A methionine near the end of the target's last helix lay at the heart of this site, where the first and second binding loops (CDR1 and CDR2) of the starting nanobody converged. The target was a predicted phage-specific transcriptional regulator from Gammaproteobacteria, possibly a single domain of it.

Target: MNELQFMSLKEVIELVTLKKTAIYDKIKKGEFPPQIRMGGNTIVFIKSELEFYLASKILEKDEKETVQKILEKREETFKPILEMYM

Starting nanobody: QVQLVESGGGLVQAGGSLRLSCAASGITRPFNLMAWYRQDPGKQRALVARISSDGRTIYDDSVKGRFTISRDNAKNTVHLQMNSLKPEDTAVYYCNATDVLLISTYWGQGTQVTVSS

Predicted structure:
Amino acid sequence: MNELQFMSLKEVIELVTLKKTAIYDKIKKGEFPPQIRMGGNTIVFIKSELEFYLASKILEKDEKETVQKILEKREETFKPILEMYM
Amino acid sequence: QVQLVESGGGLVQAGGSLRLSCAASGITRPFNLMAWYRQDPGKQRALVARISSDGRTIYDDSVKGRFTISRDNAKNTVHLQMNSLKPEDTAVYYCNATDVLLISTYWGQGTQVTVSS
Repeated sequence: MNELQFMSLKEVIELVTLKKTAIYDKIKKGEFPPQIRMGGNTIVFIKSELEFYLASKILEKDEKETVQKILEKREETFKPILEMYM
Repeated sequence: QVQLVESGGGLVQAGGSLRLSCAASGITRPFNLMAWYRQDPGKQRALVARISSDGRTIYDDSVKGRFTISRDNAKNTVHLQMNSLKPEDTAVYYCNATDVLLISTYWGQGTQVTVSS
């Protein structure tokens, strides 16, 4: 069972074998799962999203479409949580 | 695999009551949220009521005071008690559930509620 887990930027660099600048450039283009800012200088990534991204890359799926699916799942899952408190 | 199955829909006269139920299978921990949505022909699904695992609820204004959402976390079921039904409540009602840990939402297949005048 894949529980919600965060990864640091260093862990992500190691996992995907891309340099920091390449990751940020892909994020700007909508081609990589975007980071989450936890406060201050701390950023994290969602581990299951990186696993999905890599599976999609291995199967030669379009990166922008993959990221769109990731962001849609984020919205569907977390927006209702926020609505319970607003 | 997670499945949601609705029951309890049907035909009822205006002023009557129905109790919708939704049972989940394929997961043992309680969902973070469970909800009922309705769908009218040609429209997007609209929230009717939502309940969190700790019992917090929200309702659409049109059903407040008439409908009550409740859940049983041990059985992973959610219910919608629909009282003082009106013809305007006629719709397909869908069960919905959210699991934050899997970053996933699930939908049932829907149950028809028809309220005759």

Residues are numbered sequentially along each chain, without an antibody numbering scheme. The methionine was target M84, which shared a largely hydrophobic helical surface with T77, F78, P80, I81 and Y85. Binder L33, R50, R56 and I58 all packed against it, while CDR3 spanned the region around target T77 and the target's N-terminal loop, M1 to Q5.

Every structure and every effect on binding described here was a computational judgment of a predicted interface, and none was measured. Each variant was built on the best design so far, the incumbent, and compared with it.

## Variant 1: N32E/L33W/S104N

The predicted effect of N32E/L33W/S104N was strongly negative. In the starting design, binder L33 had rested on target P80, I81 and M84, binder N32 had grazed I81, and the backbone of binder S104 had hydrogen-bonded to target T77. The variant yielded no reliable pose, so the loss could not be traced to any one change.

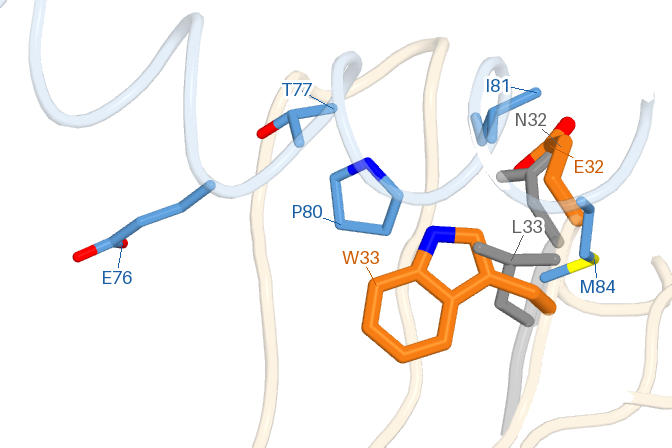
Binder changes L33W and N32E near target T77, P80, I81 and M84, with old side chains in gray, new ones in orange and target residues in blue. The close-ups each come from a single predicted structure, whose polar contacts are dashed; the text counts only contacts that most of the models share.

## Variant 2: N32Q/R50Y

N32Q/R50Y scored far below the incumbent. Binder R50, in CDR2, had packed against target P80 and M84 and formed a salt bridge with E83. Tyrosine replaces a flexible, charged chain with a rigid ring, which may have fitted poorly. However, the complex could not be modelled with confidence, and N32Q may have contributed.

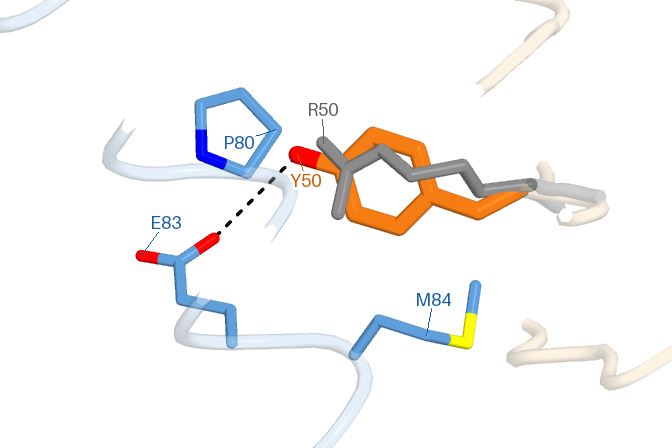
Binder change R50Y beside target P80, E83 and M84.

## Variant 3: T105N

T105N left predicted binding essentially unchanged and was not kept. This CDR3 position still packed against target E76 but no longer hydrogen-bonded to it. Nearby, binder S104 lost its backbone hydrogen bond to target T77, while binder I103 gained one to target K73. These polar contacts appeared to be exchangeable.

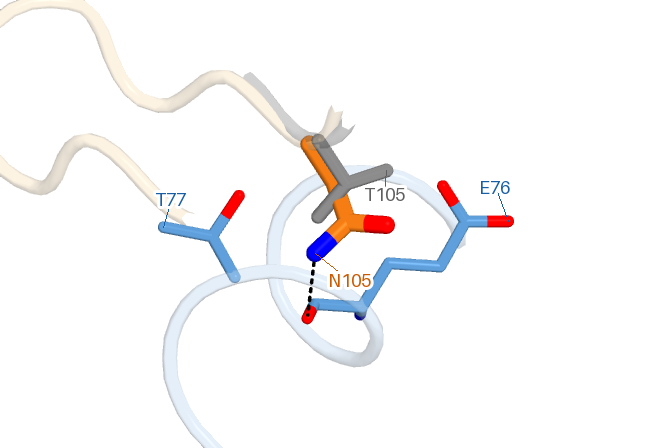
Binder change T105N beside target E76 and T77.

## Variant 4: I103L/S104Q

I103L/S104Q was inferior by the score. Binder I103 had nestled among target L4, I46, K73, T77 and F78, with a backbone hydrogen bond to T77. Leucine retained only L4 and F78, and binder Q104 merely brushed K73 and T77. Binder L102 picked up target M1, but the weakened grip on the helix probably outweighed this. Leucine branches farther from the backbone than isoleucine, so shape may have mattered, although neither change was tried alone.

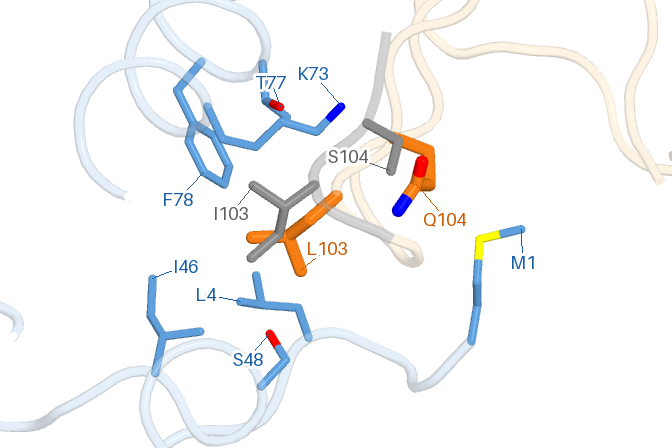
Binder changes I103L and S104Q among target L4, I46, K73, T77 and F78.

## Variant 5: R50H/V100T/S104I

R50H/V100T/S104I was predicted to diminish binding severely. Histidine is shorter than the arginine that had reached target E83, and threonine put a hydroxyl where binder V100 had lain against the nonpolar target F78 and I81. Isoleucine added bulk at binder position 104, next to target T77. With no dependable pose, each remained only a possible cause.

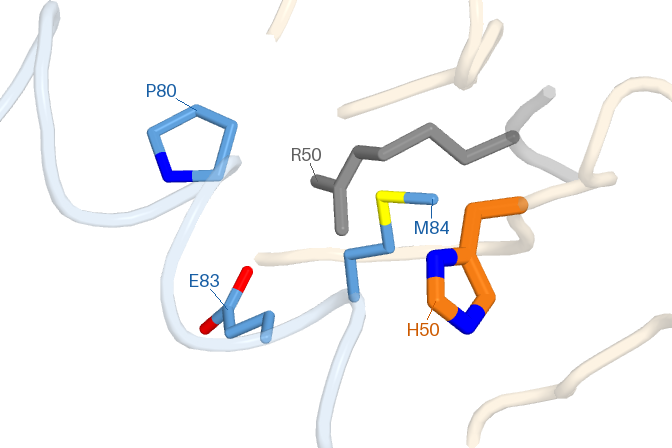
Binder change R50H near target P80, E83 and M84.

## Variant 6: R29F/T98I/L101Y

R29F/T98I/L101Y was computed to be favorable and became the incumbent. In CDR1, binder R29 had made no lasting contact, whereas phenylalanine packed on target M1 and N2. In CDR3, binder I98 kept the contact with target T77 and added P80. Binder Y101 gave up the leucine's backbone pairing with target L4, but lay along N2, E3 and Q5 and made a backbone hydrogen bond to S48.

Elsewhere, binder R56 gained a hydrogen bond to the backbone of target M84, and binder S104 lost its bond to target T77. Broader packing plausibly explained the gain, with the credit belonging to the changes as a group.

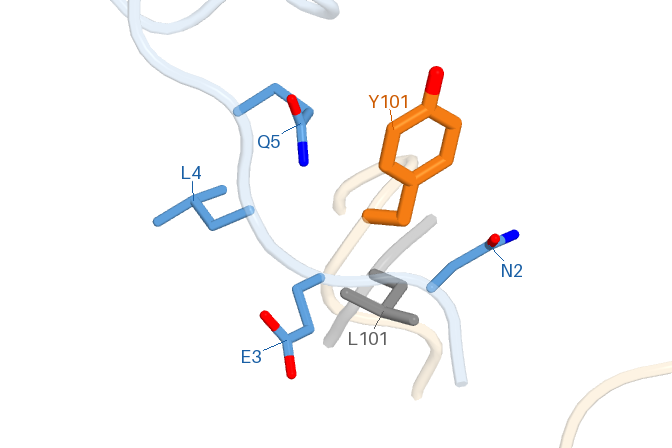
Binder change L101Y beside target N2, E3, L4 and Q5.

## Variant 7: S53V

S53V scored about level with the incumbent and was set aside. Valine at this CDR2 position packed against target M1, which serine had only skimmed. A chain terminus is often mobile, which may be why the added contact counted for little.

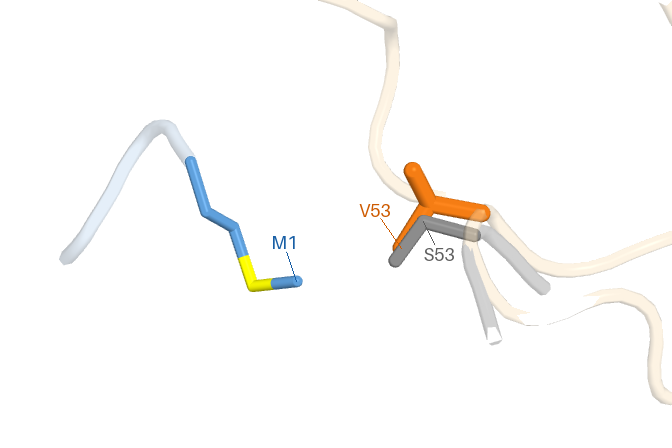
Binder change S53V beside target M1.

## Variant 8: S52A

The predicted effect of S52A was neutral, and the incumbent stood. Binder S52 had only a glancing contact with target M84, and alanine was similarly marginal to M84 and Y85. The serine hydroxyl seemed dispensable.

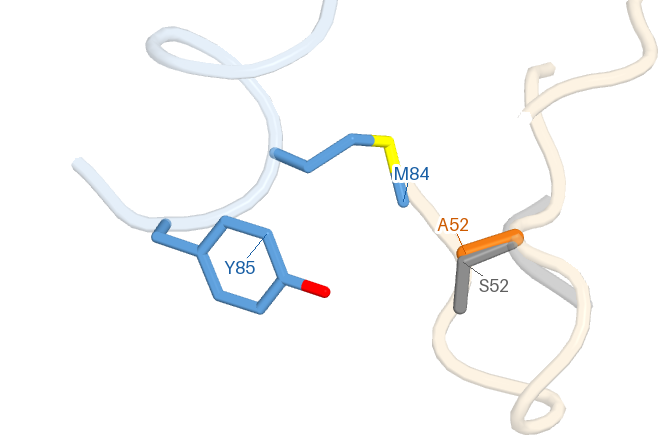
Binder change S52A near target M84 and Y85.

## Variant 9: R50G/S52A/T57I

R50G/S52A/T57I was far inferior by the score. Glycine at binder position 50 lost the packing on target P80 and the salt bridge to E83, leaving only a faint contact with M84. Binder I57 made no sustained contact, where threonine had grazed M84. Since S52A alone had been neutral, the missing arginine side chain was the likeliest cause, though T57I could not be excluded.

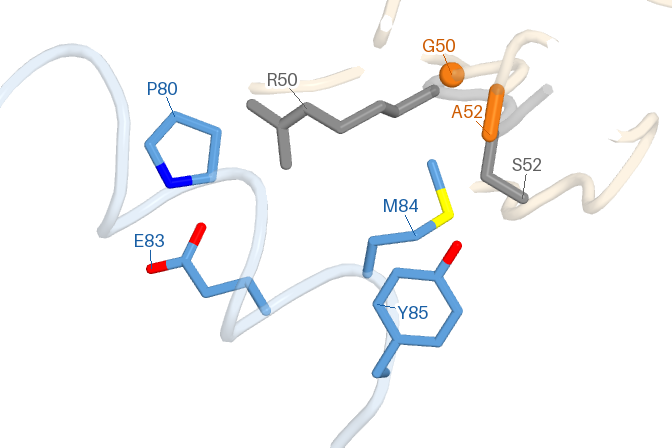
Binder changes R50G and S52A near target P80, E83, M84 and Y85.

## Variant 10: R50G/D99S/T105S

R50G/D99S/T105S was computed to be unfavorable. Binder G50 again gave up the arginine's hold on target P80, E83 and M84. In CDR3, binder S99 stayed peripheral, S105 packed on target E76, and binder S104 regained its bond to target T77. Meanwhile binder L33 lost target I81, and binder Y101 lost target Q5 and S48. Both variants containing R50G had fared poorly, suggesting that this position needed a substantial side chain.

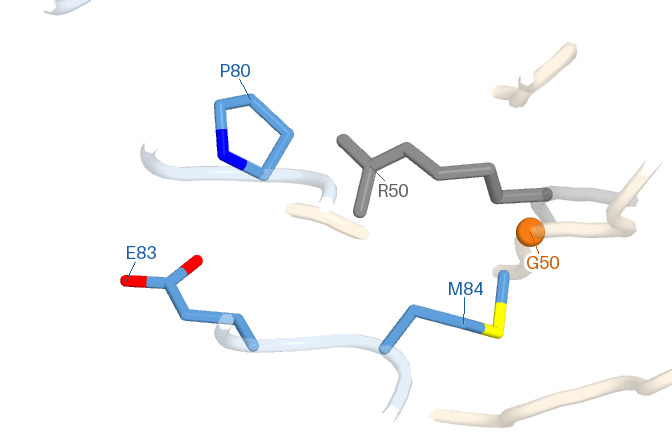
Binder change R50G near target P80, E83 and M84.

## Variant 11: L33Y

L33Y was predicted to boost binding and was carried forward. Leucine had covered target P80, I81 and M84. Tyrosine kept I81 and M84 and extended to Y85, both packing against it and hydrogen-bonding to it. A ring tipped with a hydroxyl seemed well suited to a greasy patch bordered by another tyrosine.

New hydrogen bonds also joined binder N32 to the backbone of target N2 and binder Y101 to target E51, while binder I98 reached target I81. Binder R56 lost its bond to target M84, and binder R50 lost both target P80 and the E83 salt bridge. That ion pair was evidently not required for a better prediction.

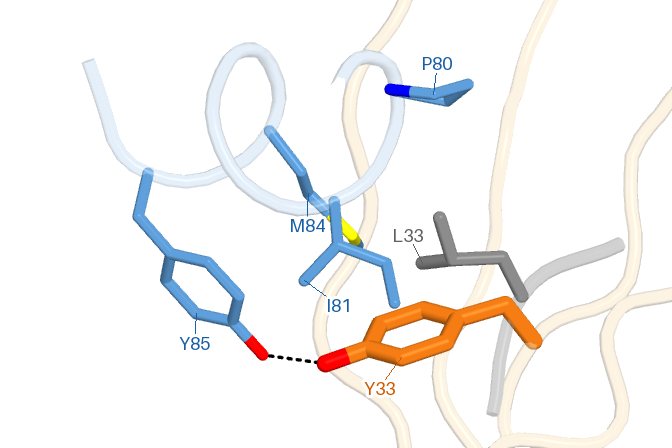
Binder change L33Y beside target P80, I81, M84 and Y85.

## Variant 12: I58F

I58F made no appreciable difference to the score and was not adopted. Isoleucine and phenylalanine both packed on target M84 from CDR2, and the larger ring found no new partner.

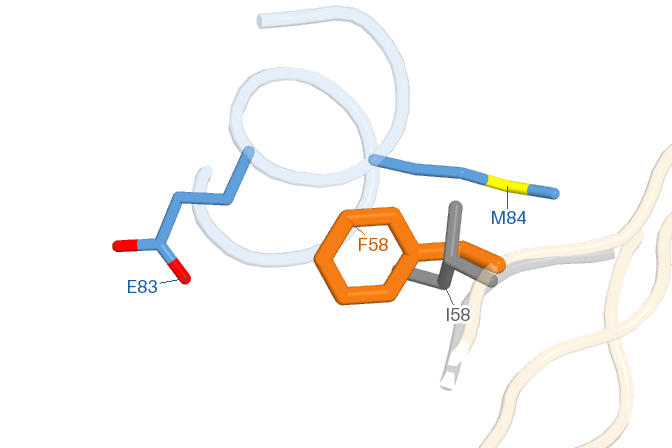
Binder change I58F beside target E83 and M84.

## Variant 13: N32Y

For N32Y, the predicted effect was sharply negative. Binder N32 had been hydrogen-bonded to the backbone of target N2, and with tyrosine no convincing pose emerged. This lone change showed that the position was sensitive, perhaps because a bulky, rigid ring could not fit beside the target's N-terminal loop.

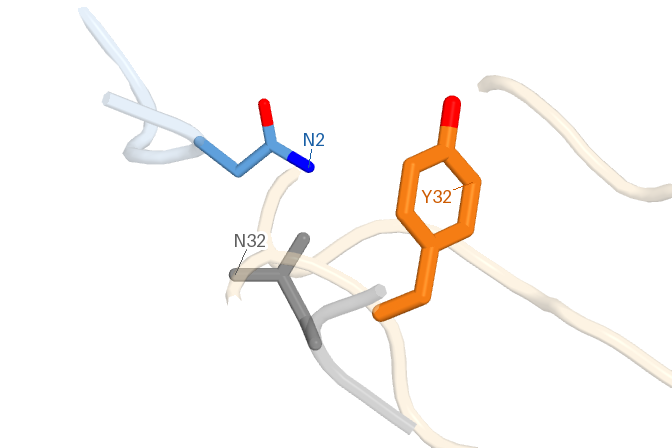
Binder change N32Y near target N2, with the variant laid onto the earlier design's pose.

## Variant 14: I51V

I51V scored on a par with the incumbent, which was retained. Either residue at this CDR2 position made only slight contact with target M84. The hydrogen bond from binder Y101 to target E51 disappeared at no evident cost.

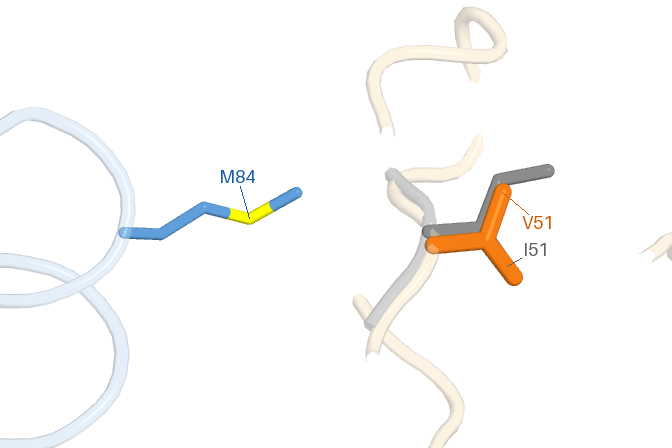
Binder change I51V near target M84.

## Variant 15: R56N/I103D

R56N/I103D was computed to be highly unfavorable, and no trustworthy pose was found. Binder R56 had lain on target M84 and Y85, and binder I103 had sat among target L4, I46, E49, K73, T77 and F78. Aspartate would put a negative charge into that largely nonpolar pocket, close to E49, which is generally costly. The shorter asparagine at binder position 56 may have lost packing as well.

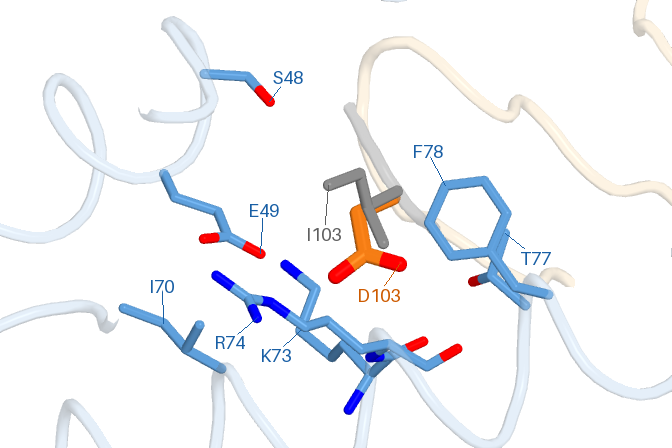
Binder change I103D near target E49, K73, T77 and F78, with the variant laid onto the earlier design's pose.

## Variant 16: R56Y/I103V

R56Y/I103V was superior by the score and became the incumbent. Binder Y56 packed on target M84 and Y85 as arginine had, but with an aromatic face, a good general match for methionine and tyrosine. Binder V103 let go of target L4, I46 and E49, added R74, and kept K73, T77, F78 and the backbone hydrogen bond to T77.

Binder I98 regained target P80, while hydrogen bonds from binder Y101 to target E51 and from binder T105 to target T77 were lost. Valine, like isoleucine, branches at the beta carbon, which may have preserved the fit against the helix. The two changes were not separated, so either could have supplied the gain.

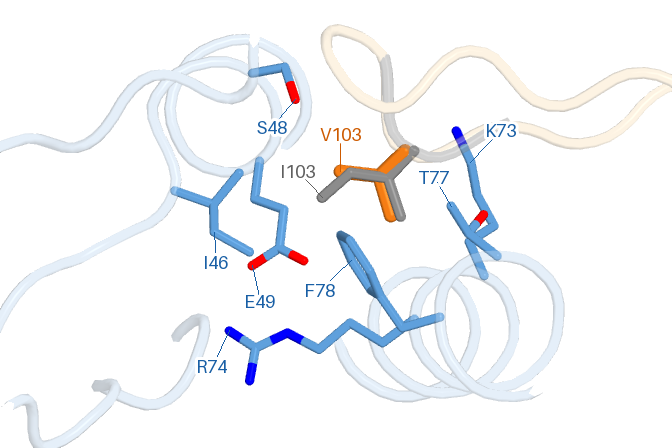
Binder change I103V among target I46, E49, K73, R74, T77 and F78.

## Variant 17: N32K

N32K was predicted neither to boost nor to diminish binding, and was not kept. Lysine traded the hydrogen bond to the backbone of target N2 for a salt bridge with target E3. Its slender, flexible chain was tolerated where tyrosine had not been, suggesting that the original bond was replaceable.

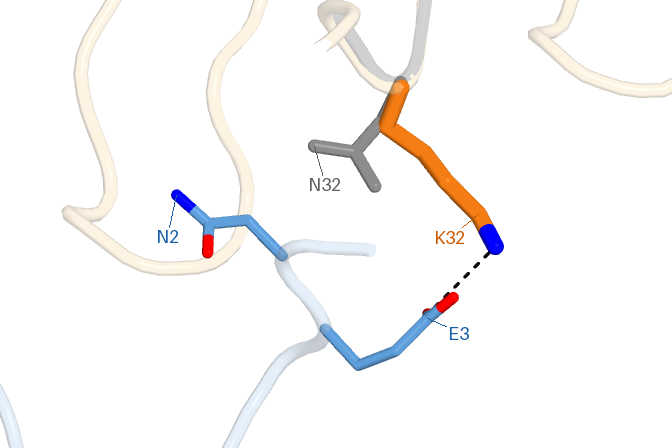
Binder change N32K beside target N2 and E3.

## The final design

Variant 16 was the best overall. It carried R29F/L33Y/R56Y/T98I/L101Y/I103V, scored far above the starting nanobody and had a confidently predicted interface.

Final nanobody: QVQLVESGGGLVQAGGSLRLSCAASGITFPFNYMAWYRQDPGKQRALVARISSDGYTIYDDSVKGRFTISRDNAKNTVHLQMNSLKPEDTAVYYCNAIDVYLVSTYWGQGTQVTVSS

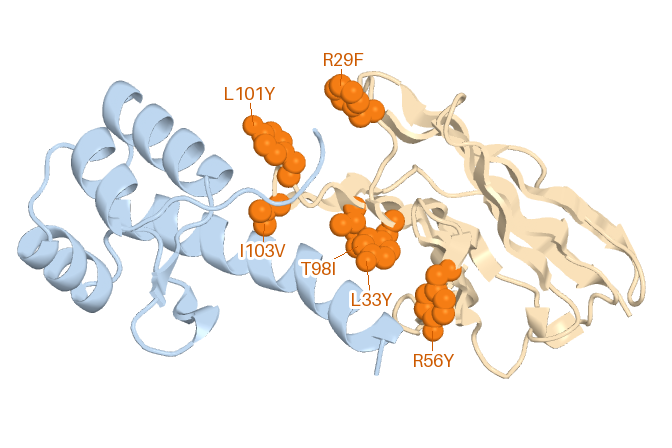
The whole final complex, with the target in pale blue, the binder in pale orange and side chains that differ from the start as orange spheres.

## What the target wants from a binder

The predictions favored broad hydrophobic and aromatic coverage of the target's last helix. Around target I81, M84 and Y85, the clearest preference was tyrosine at binder position 33, the only improvement made by a single change. Binder Y56 and either isoleucine or phenylalanine at 58 completed this patch. Binder R50 was best retained, probably for its packing on target M84, since its salt bridge proved dispensable.

Toward target K73, T77 and F78, the predictions favored a beta-branched hydrophobic residue at binder position 103, with its backbone bonded to T77, and binder I98 covered neighboring target P80 and I81. At the target's N-terminal loop they favored binder F29 and Y101, which arrived together with I98, and accepted asparagine or lysine at binder position 32.

They argued against tyrosine at binder position 32. More tentatively, because these changes came in combinations, they also disfavored replacing R50, placing aspartate or leucine at 103, and enlarging S104. Modest changes at binder positions 51, 52, 53 and 105 brought no predicted benefit.